The target is the head-to-tail connector complex protein from Kagunavirus.

Target sequence: MSTAFSKRMQGVGTRLLTKFGSTVSLIRAGSKVWDEVLGEYVWSDDEVLPLKAVPVPVNAGLVNGMTIQAGDMIVKADCSVVPKMEDKVQFGGEQWSIVAIEKKMVNDDVVAYFIQVRK

Starting binder sequence: SEVDRVIRDFLAAEPDPRKRRTFLRLARLVLEKGRRNPSVSEDELVDLVDAAEFYVEILGDVPLSLLERYIRA

In silico complex, binder last:
């Protein structure tokens, strides 16, 4: 119990996933923004956010063909980057759609994100 | 020592025997590292015990060999 403990666990998570994590990125799509100089809408660039994460397969016993499908992966990431449902996750030369995001909490603090992804 | 205290505190607080067993395996590696490498600080060893705690409580099914290699490095 205490904020000090949960902050320590956040730091531990970041250090571990930095050391043995895979090359994983969040891809956050650009959007239309008004360009005052051009007087028109232009597309902003996509944002590539490196994740400190390890992708693992979903447990085959939990596959139900609806919410958890064969081939789904769980990307276990630290808390330094907050994922959004509209983001894509890129690893292994492939891009994956986010199906669900689970916060892993210690007390009231997020220490990790488990991101369920599907091709 | 601080390392021993942190190990004892975790074992006293964790009711799951599987988690205690995995944690003890990792804790023994930390203690072995400390014995083999006198230049490793007590703070660094405590950080490795914290990593073992994080693994057993949060990461779970990430391959244990990755964490064992991290501790031994």
């Amino acid at each position: 119990m205490s904020t000090a403990f949960s902050k320590r666990m956040q730091g531990v998570g970041t250090r571990l996933l930095t050391k043995f994590g895979s090359t994983v990125s969040l891809i956050r799509a650009g959007s239309k923004v008004w360009d005052e100089v051009l007087g028109e809408y232009v597309w902003s660039d996509d944002e590539v956010l490196p994740l400190k994460a390890v992708p693992v397969p979903v447990n085959a016993g939990l596959v139900n063909g609806m919410t958890i499908q064969a081939g789904d992966m769980i990307v276990k990431a630290d808390c330094s980057v907050v994922p959004k449902m509209e983001d894509k996750v890129q690893f292994g030369g492939e891009q994956w759609s986010i199906v669900a995001i689970e916060k892993k909490m210690v007390n009231d603090d997020v220490v990790a994100y488990f991101i369920q992804v599907r091709k | 020592s601080e390392v021993d205290r942190v190990i004892r505190d975790f074992l006293a607080a964790e009711p799951d025997p599987r988690k205690r067993r995995t944690f003890l395996r990792l804790a023994r590696l930390v203690l072995e590292k400390g014995r083999r490498n006198p230049s490793v600080s007590e703070d660094e060893l405590v950080d490795l015990v914290d990593a073992a705690e994080f693994y057993v409580e949060i990461l779970g099914d990430v391959p244990l060999s990755l964490l064992e290699r991290y501790i031994r490095a």

Every structure and binding outcome described here comes from computation, and none has been measured in an experiment.

Does F54V disrupt association with the target, taking the starting binder as the reference?

Result: Yes, association is predicted to be disrupted. In the reference, Phe54 on the binder's third helix lies against target Met9, Val12, Gly13 and Leu16. With valine there, the binder has no reliably modelled position on the target. Glycine leaves room on a helix surface for a large ring, and valine is probably too short to fill that space. Phe54 stays.

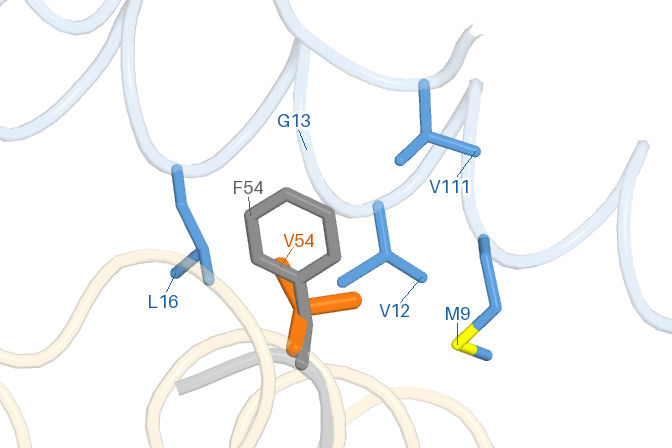
F54V beside target Met9, Val12, Gly13 and Leu16, with the old side chain in gray, the new one in orange and target residues in blue. Dashes in these pictures mark polar contacts in a single prediction; the description keeps to bonds found in a majority of the models.

Is F54V+Y70Q bad news for binding?

Result: Yes, predicted binding suffers. Besides losing Phe54, this variant gives up Tyr70 on the binder's fourth helix, which rests on target Leu16 and Lys19. With both rings gone, no dependable bound arrangement emerges. F54V is already harmful alone, so the pair says little about the glutamine itself. The reference is unchanged.

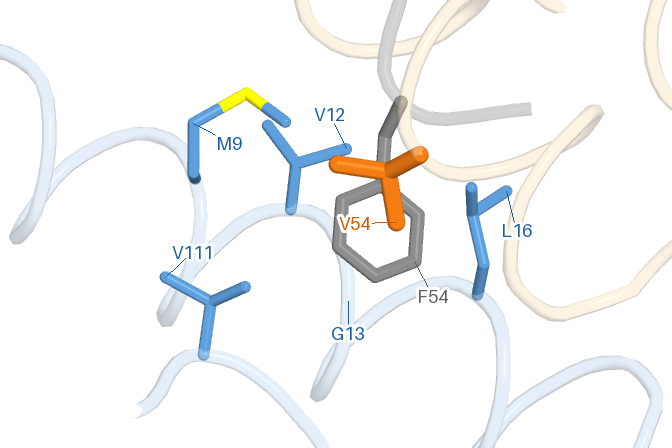
The F54V mutation of this pair, with target Met9, Val12, Gly13 and Leu16.

What is the expected effect of D50S+Y70K on binding?

Result: It is expected to diminish binding. Asp50, on the binder's third helix, touches target Arg8 and Met9 and forms a salt bridge with the arginine. Serine cannot supply that charge, while lysine at binder position 70 would bring a positive charge near target Lys19. Either could hurt, but the variant's placement is too uncertain to show new contacts, and the blame cannot be divided. Neither mutation is kept.

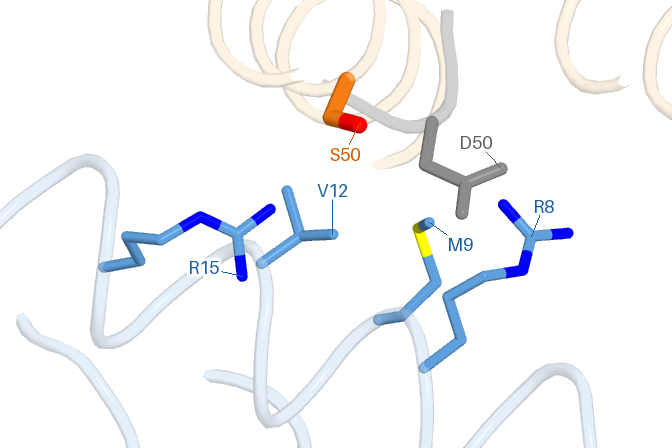
D50S, shown with target Arg8, Met9, Val12 and Arg15.

What is the binding verdict on F54Q?

Result: Strongly unfavorable, with much weaker predicted binding and no trustworthy model of the complex. Glutamine is longer than valine, yet it fares worse as a substitute for binder Phe54. The likely reason is that its polar amide would find few hydrogen-bond partners among target Met9, Val12 and Leu16. This site appears to need both bulk and a nonpolar surface, and the reference keeps its phenylalanine.

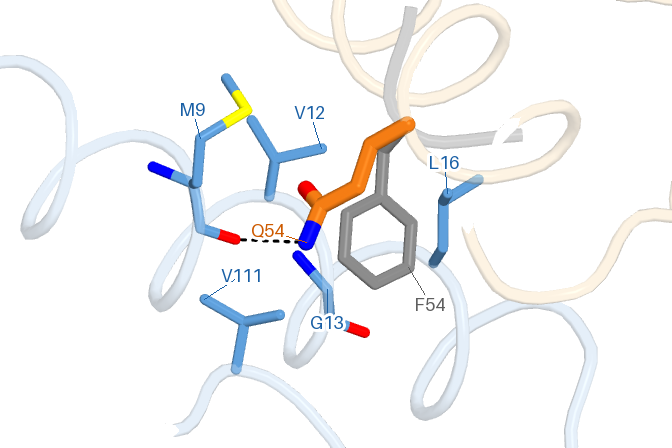
F54Q, shown with target Met9, Val12, Gly13 and Leu16.

Is Y70T positive, negative or null for affinity?

Result: Negative, according to the prediction. Here binder Tyr70 changes alone, and that is enough to leave the binding geometry unresolved. Threonine retains a hydroxyl group but probably cannot reach across target Leu16 and the hydrocarbon stem of target Lys19 as the ring does. Tyr70 stays.

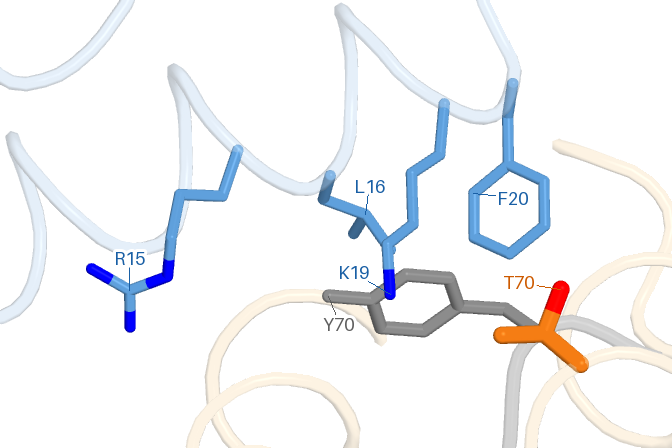
Y70T, shown with target Arg15, Leu16, Lys19 and Phe20.

Does I58L disrupt the binder's association with the target?

Result: Yes, modelled association is disrupted. Ile58, at the end of the binder's third helix, fits against target Val111 and Phe114, whereas the leucine variant cannot be placed with confidence. The two side chains are alike in size and hydrophobicity but branch at different carbons, which suggests that this site is sensitive to shape. The reference keeps Ile58.

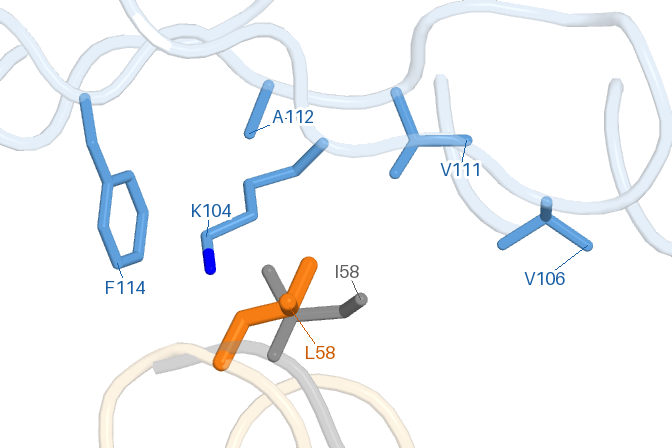
I58L, shown with target Lys104, Val111, Ala112 and Phe114.

Is E53I bad news for binding?

Result: No, it is good news, as predicted binding rises. Glu53 on the binder's third helix only grazes target Phe5 and Met9, while isoleucine settles against both. A branched hydrocarbon presumably suits these greasy neighbors better than a carboxylate, which is costly to remove from water. Elsewhere, binder Tyr70 gains contact with target Phe20 as binder Leu59 loses it. The E53I variant becomes the reference.

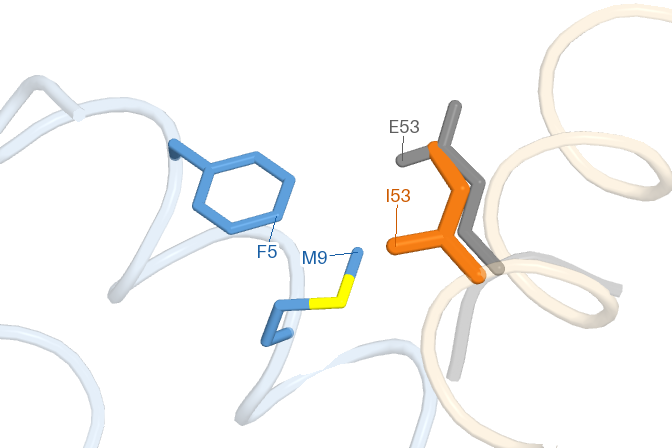
E53I, shown with target Phe5 and Met9.

What effect is D50L expected to have on binding?

Result: It is expected to enhance binding. The binder trades the salt bridge between its Asp50 and target Arg8 for a leucine that lies against target Phe5, Arg8, Met9 and Val12. The arginine finds other partners: binder Asp43 forms a salt bridge and a backbone hydrogen bond with it, and binder Val46 leans on it.

There are losses too, as binder Ile53 parts from target Phe5, and binder Phe54 from target Val12 and Val111. On balance, position 50 seems better used for nonpolar contact, with the charge pairing supplied nearby. D50L joins E53I in the reference.

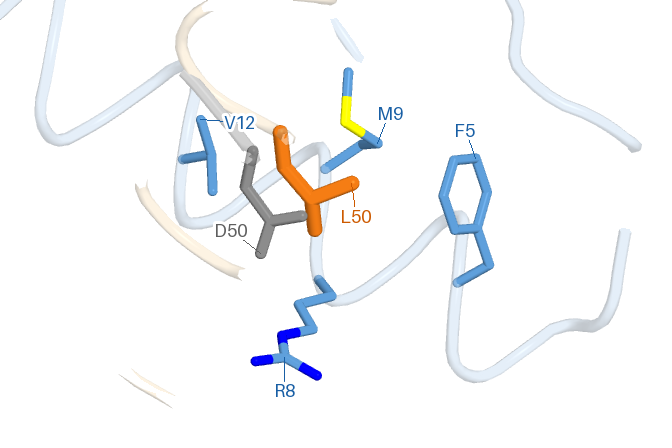
D50L, shown with target Phe5, Arg8, Met9 and Val12.

What is the binding verdict on E2D?

Result: Indifferent, with no real change in predicted binding. Glu2, on the binder's first helix, merely brushes target Arg8, and the shorter aspartate makes no lasting contact with the target. The charge is preserved, and there is apparently little interaction to lose. The mutation is not carried forward.

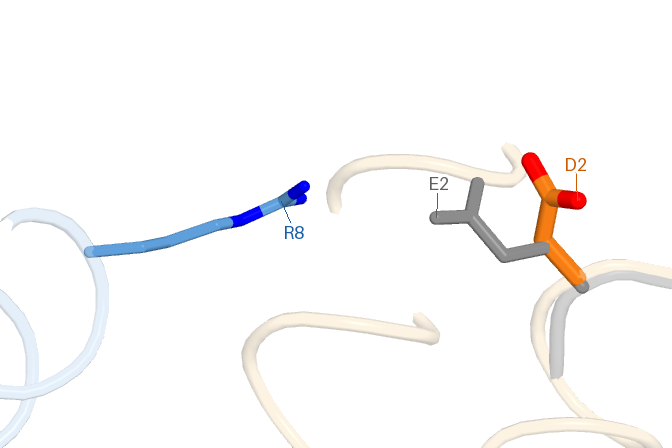
E2D, shown with target Arg8.

Does L50A+D61E rate as positive, negative or null for affinity?

Result: Positive, by prediction. Binder Ala50 still meets target Phe5, Arg8 and Val12, although it lacks the leucine's contact with Met9. Around it, binder Val6 and Ile53 now touch target Phe5, and binder Asp47 lies against target Arg8. In the loop after the binder's third helix, Glu61 does what Asp61 does, contacting target Val56 and forming a salt bridge with target Lys76.

A smaller residue at position 50 may let its neighbors draw closer to the target, but this variant alone cannot assign the credit. Both mutations enter the reference.

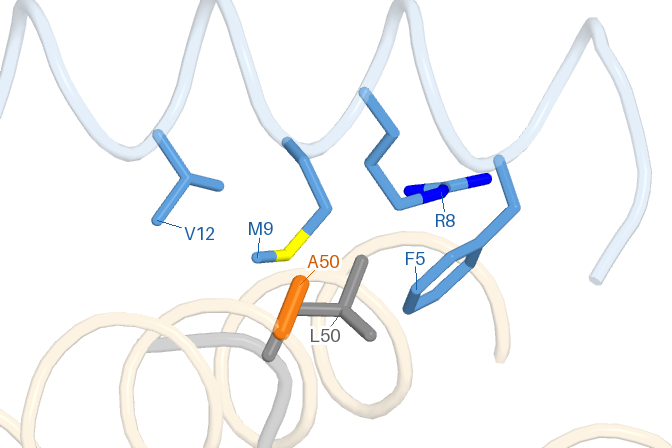
L50A, shown with target Phe5, Arg8, Met9 and Val12.

Does E32R+E61D disrupt association with the target?

Result: No, computed association is essentially unaffected. Position 32, on the binder's second helix, has no stable contact with the target as either glutamate or arginine. Returning binder position 61 to aspartate preserves the contact with target Val56 and the salt bridge to target Lys76, though binder Ile58 loses touch with target Lys104.

Either acid seems to serve. That hints that L50A drives the preceding gain, although the accompanying E32R makes the comparison imperfect. The reference retains Glu32 and Glu61.

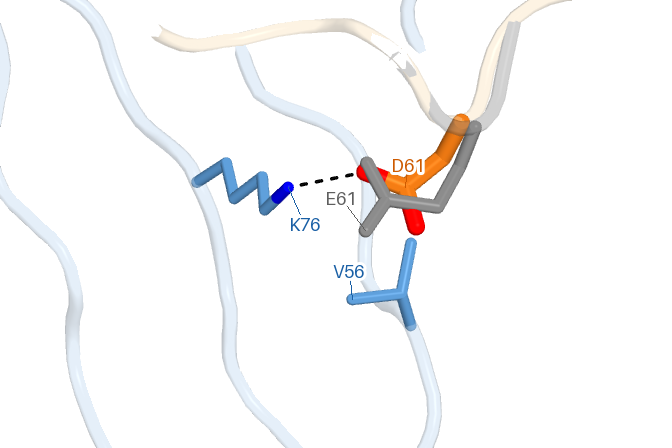
E61D, shown with target Val56 and Lys76.

Is L66E bad news for binding?

Result: No, the predicted effect is neutral. Leu66 on the binder's fourth helix rests against target Phe20, and so does the glutamate, perhaps using its methylene groups while its charge stays in water. The contacts of binder Ile58 with target Lys104 and of binder Leu67 with target Leu16 disappear at no evident cost. With nothing gained, the reference keeps Leu66.

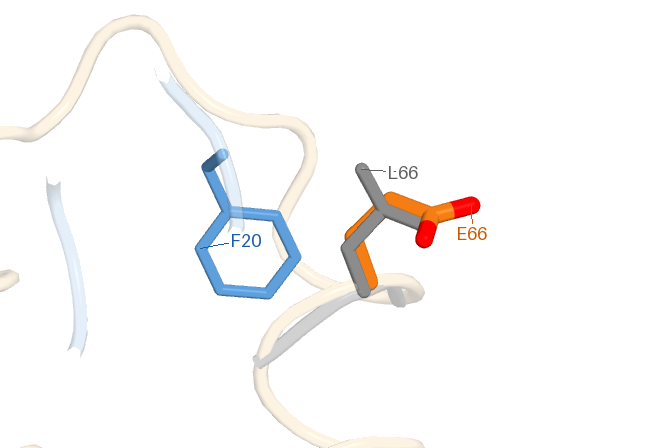
L66E, shown with target Phe20.

What is the expected effect of F10Y on binding?

Result: It is expected to have no appreciable effect. Phe10 on the binder's first helix makes only glancing contact with target Met1, and the same is true of tyrosine. The added hydroxyl appears to find no useful partner at this edge of the interface. The reference is unchanged.

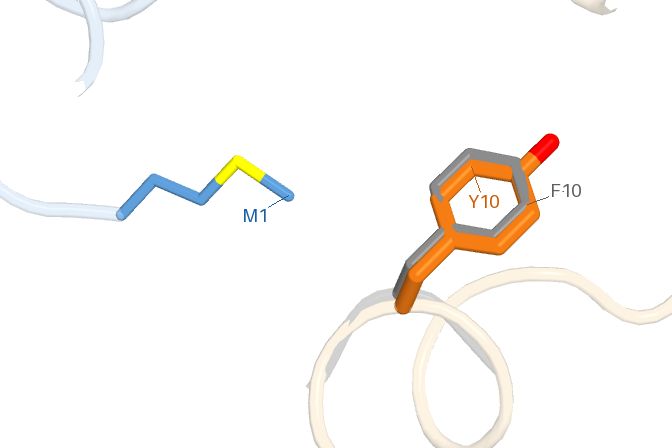
F10Y, shown with target Met1.

What is the binding verdict on L66A?

Result: Indifferent, with modelled binding about the same. Even alanine at binder position 66 stays in contact with target Phe20. As with L66E, binder Ile58 separates from target Lys104 and binder Leu67 from target Leu16. Since leucine, glutamate and alanine perform alike, this side chain probably contributes little despite touching the target. Leu66 stays.

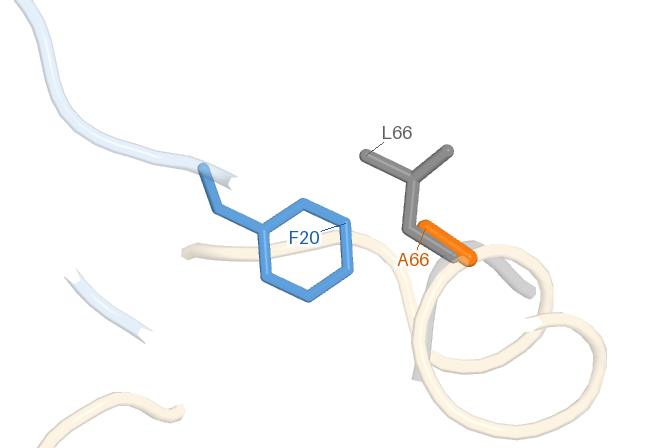
L66A, shown with target Phe20.

Is A50G positive, negative or null for affinity?

Result: Negative, as computed. The methyl group of binder Ala50 nestles against target Phe5, Arg8 and Val12, whereas glycine only skims target Phe5, Met9 and Val12. The loss of that packing is a plausible cause, and glycine's flexibility may also loosen the helix. Binder Ile58 and Leu67 again lose target Lys104 and Leu16, respectively, but that also happens in neutral variants and is unlikely to explain the drop. Ala50 is retained.

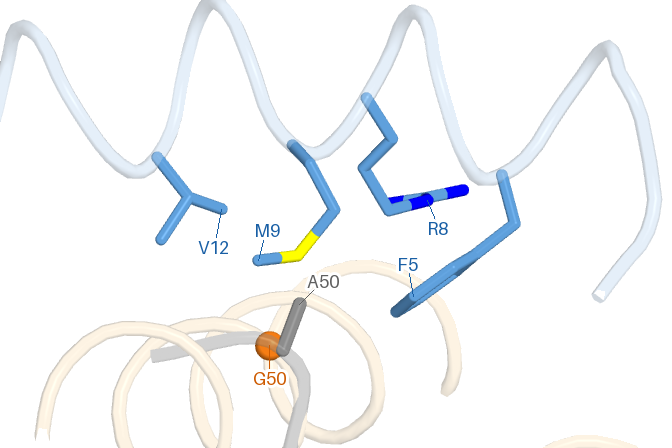
A50G, shown with target Phe5, Arg8, Met9 and Val12.

Does A51I disrupt the binder's association with the target?

Result: Yes, association is predicted to weaken. Ala51 on the binder's third helix touches target Leu16, and isoleucine reaches target Val12 as well. Binder Glu61 also adds packing against target Lys76. However, binder Phe54 loses contact with target Leu17, alongside the same Ile58 and Leu67 losses seen with A50G. The extra bulk may wedge the helices apart and disturb the seating of Phe54, so a new contact need not mean a better fit. Ala51 stays.

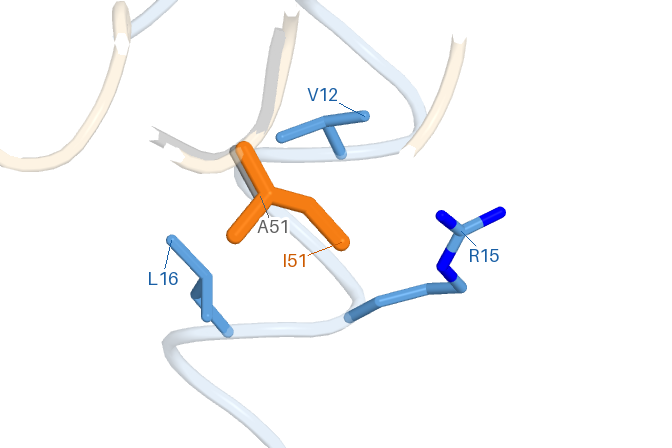
A51I, shown with target Val12, Arg15 and Leu16.

The best design overall carries D50A+E53I+D61E relative to the starting binder. Its predicted binding is far better than that of the start, and its interface is modelled with confidence.

Final binder sequence: SEVDRVIRDFLAAEPDPRKRRTFLRLARLVLEKGRRNPSVSEDELVDLVAAAIFYVEILGEVPLSLLERYIRA

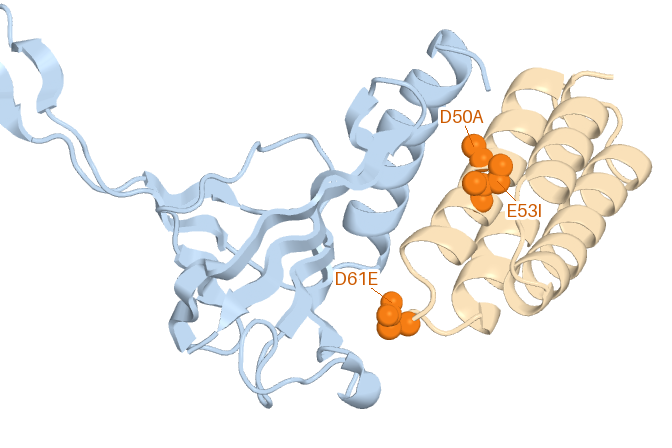
The whole final complex, with the target in pale blue, the binder in pale orange and the side chains that differ from the start as orange spheres.

The predictions favor a binder that lays a closely fitted nonpolar face along the target's helical stretch from Phe5 to Phe20. They favor aromatic rings at two binder positions: Phe54 over target Met9, Gly13, Leu16 and Leu17, and Tyr70 over target Leu16, Lys19 and Phe20. Isoleucine is preferred to glutamate at binder position 53, against target Phe5 and Met9, and to leucine at position 58, against target Ala112 and Phe114. Binder positions 50 and 51 are both alanine in the best design, suggesting that a small nonpolar side chain suits each.

Around this core, acidic residues pair with the target's positive charges: binder Asp43 and Asp47 with target Arg8, and either acid at binder position 61 with target Lys76. Binder positions 2, 10, 32 and 66 tolerate the substitutions tried. The predictions argue against a small or polar residue at binder position 54, a short side chain in place of Tyr70, altered branching at 58, aspartate or glycine at 50, and added bulk at 51.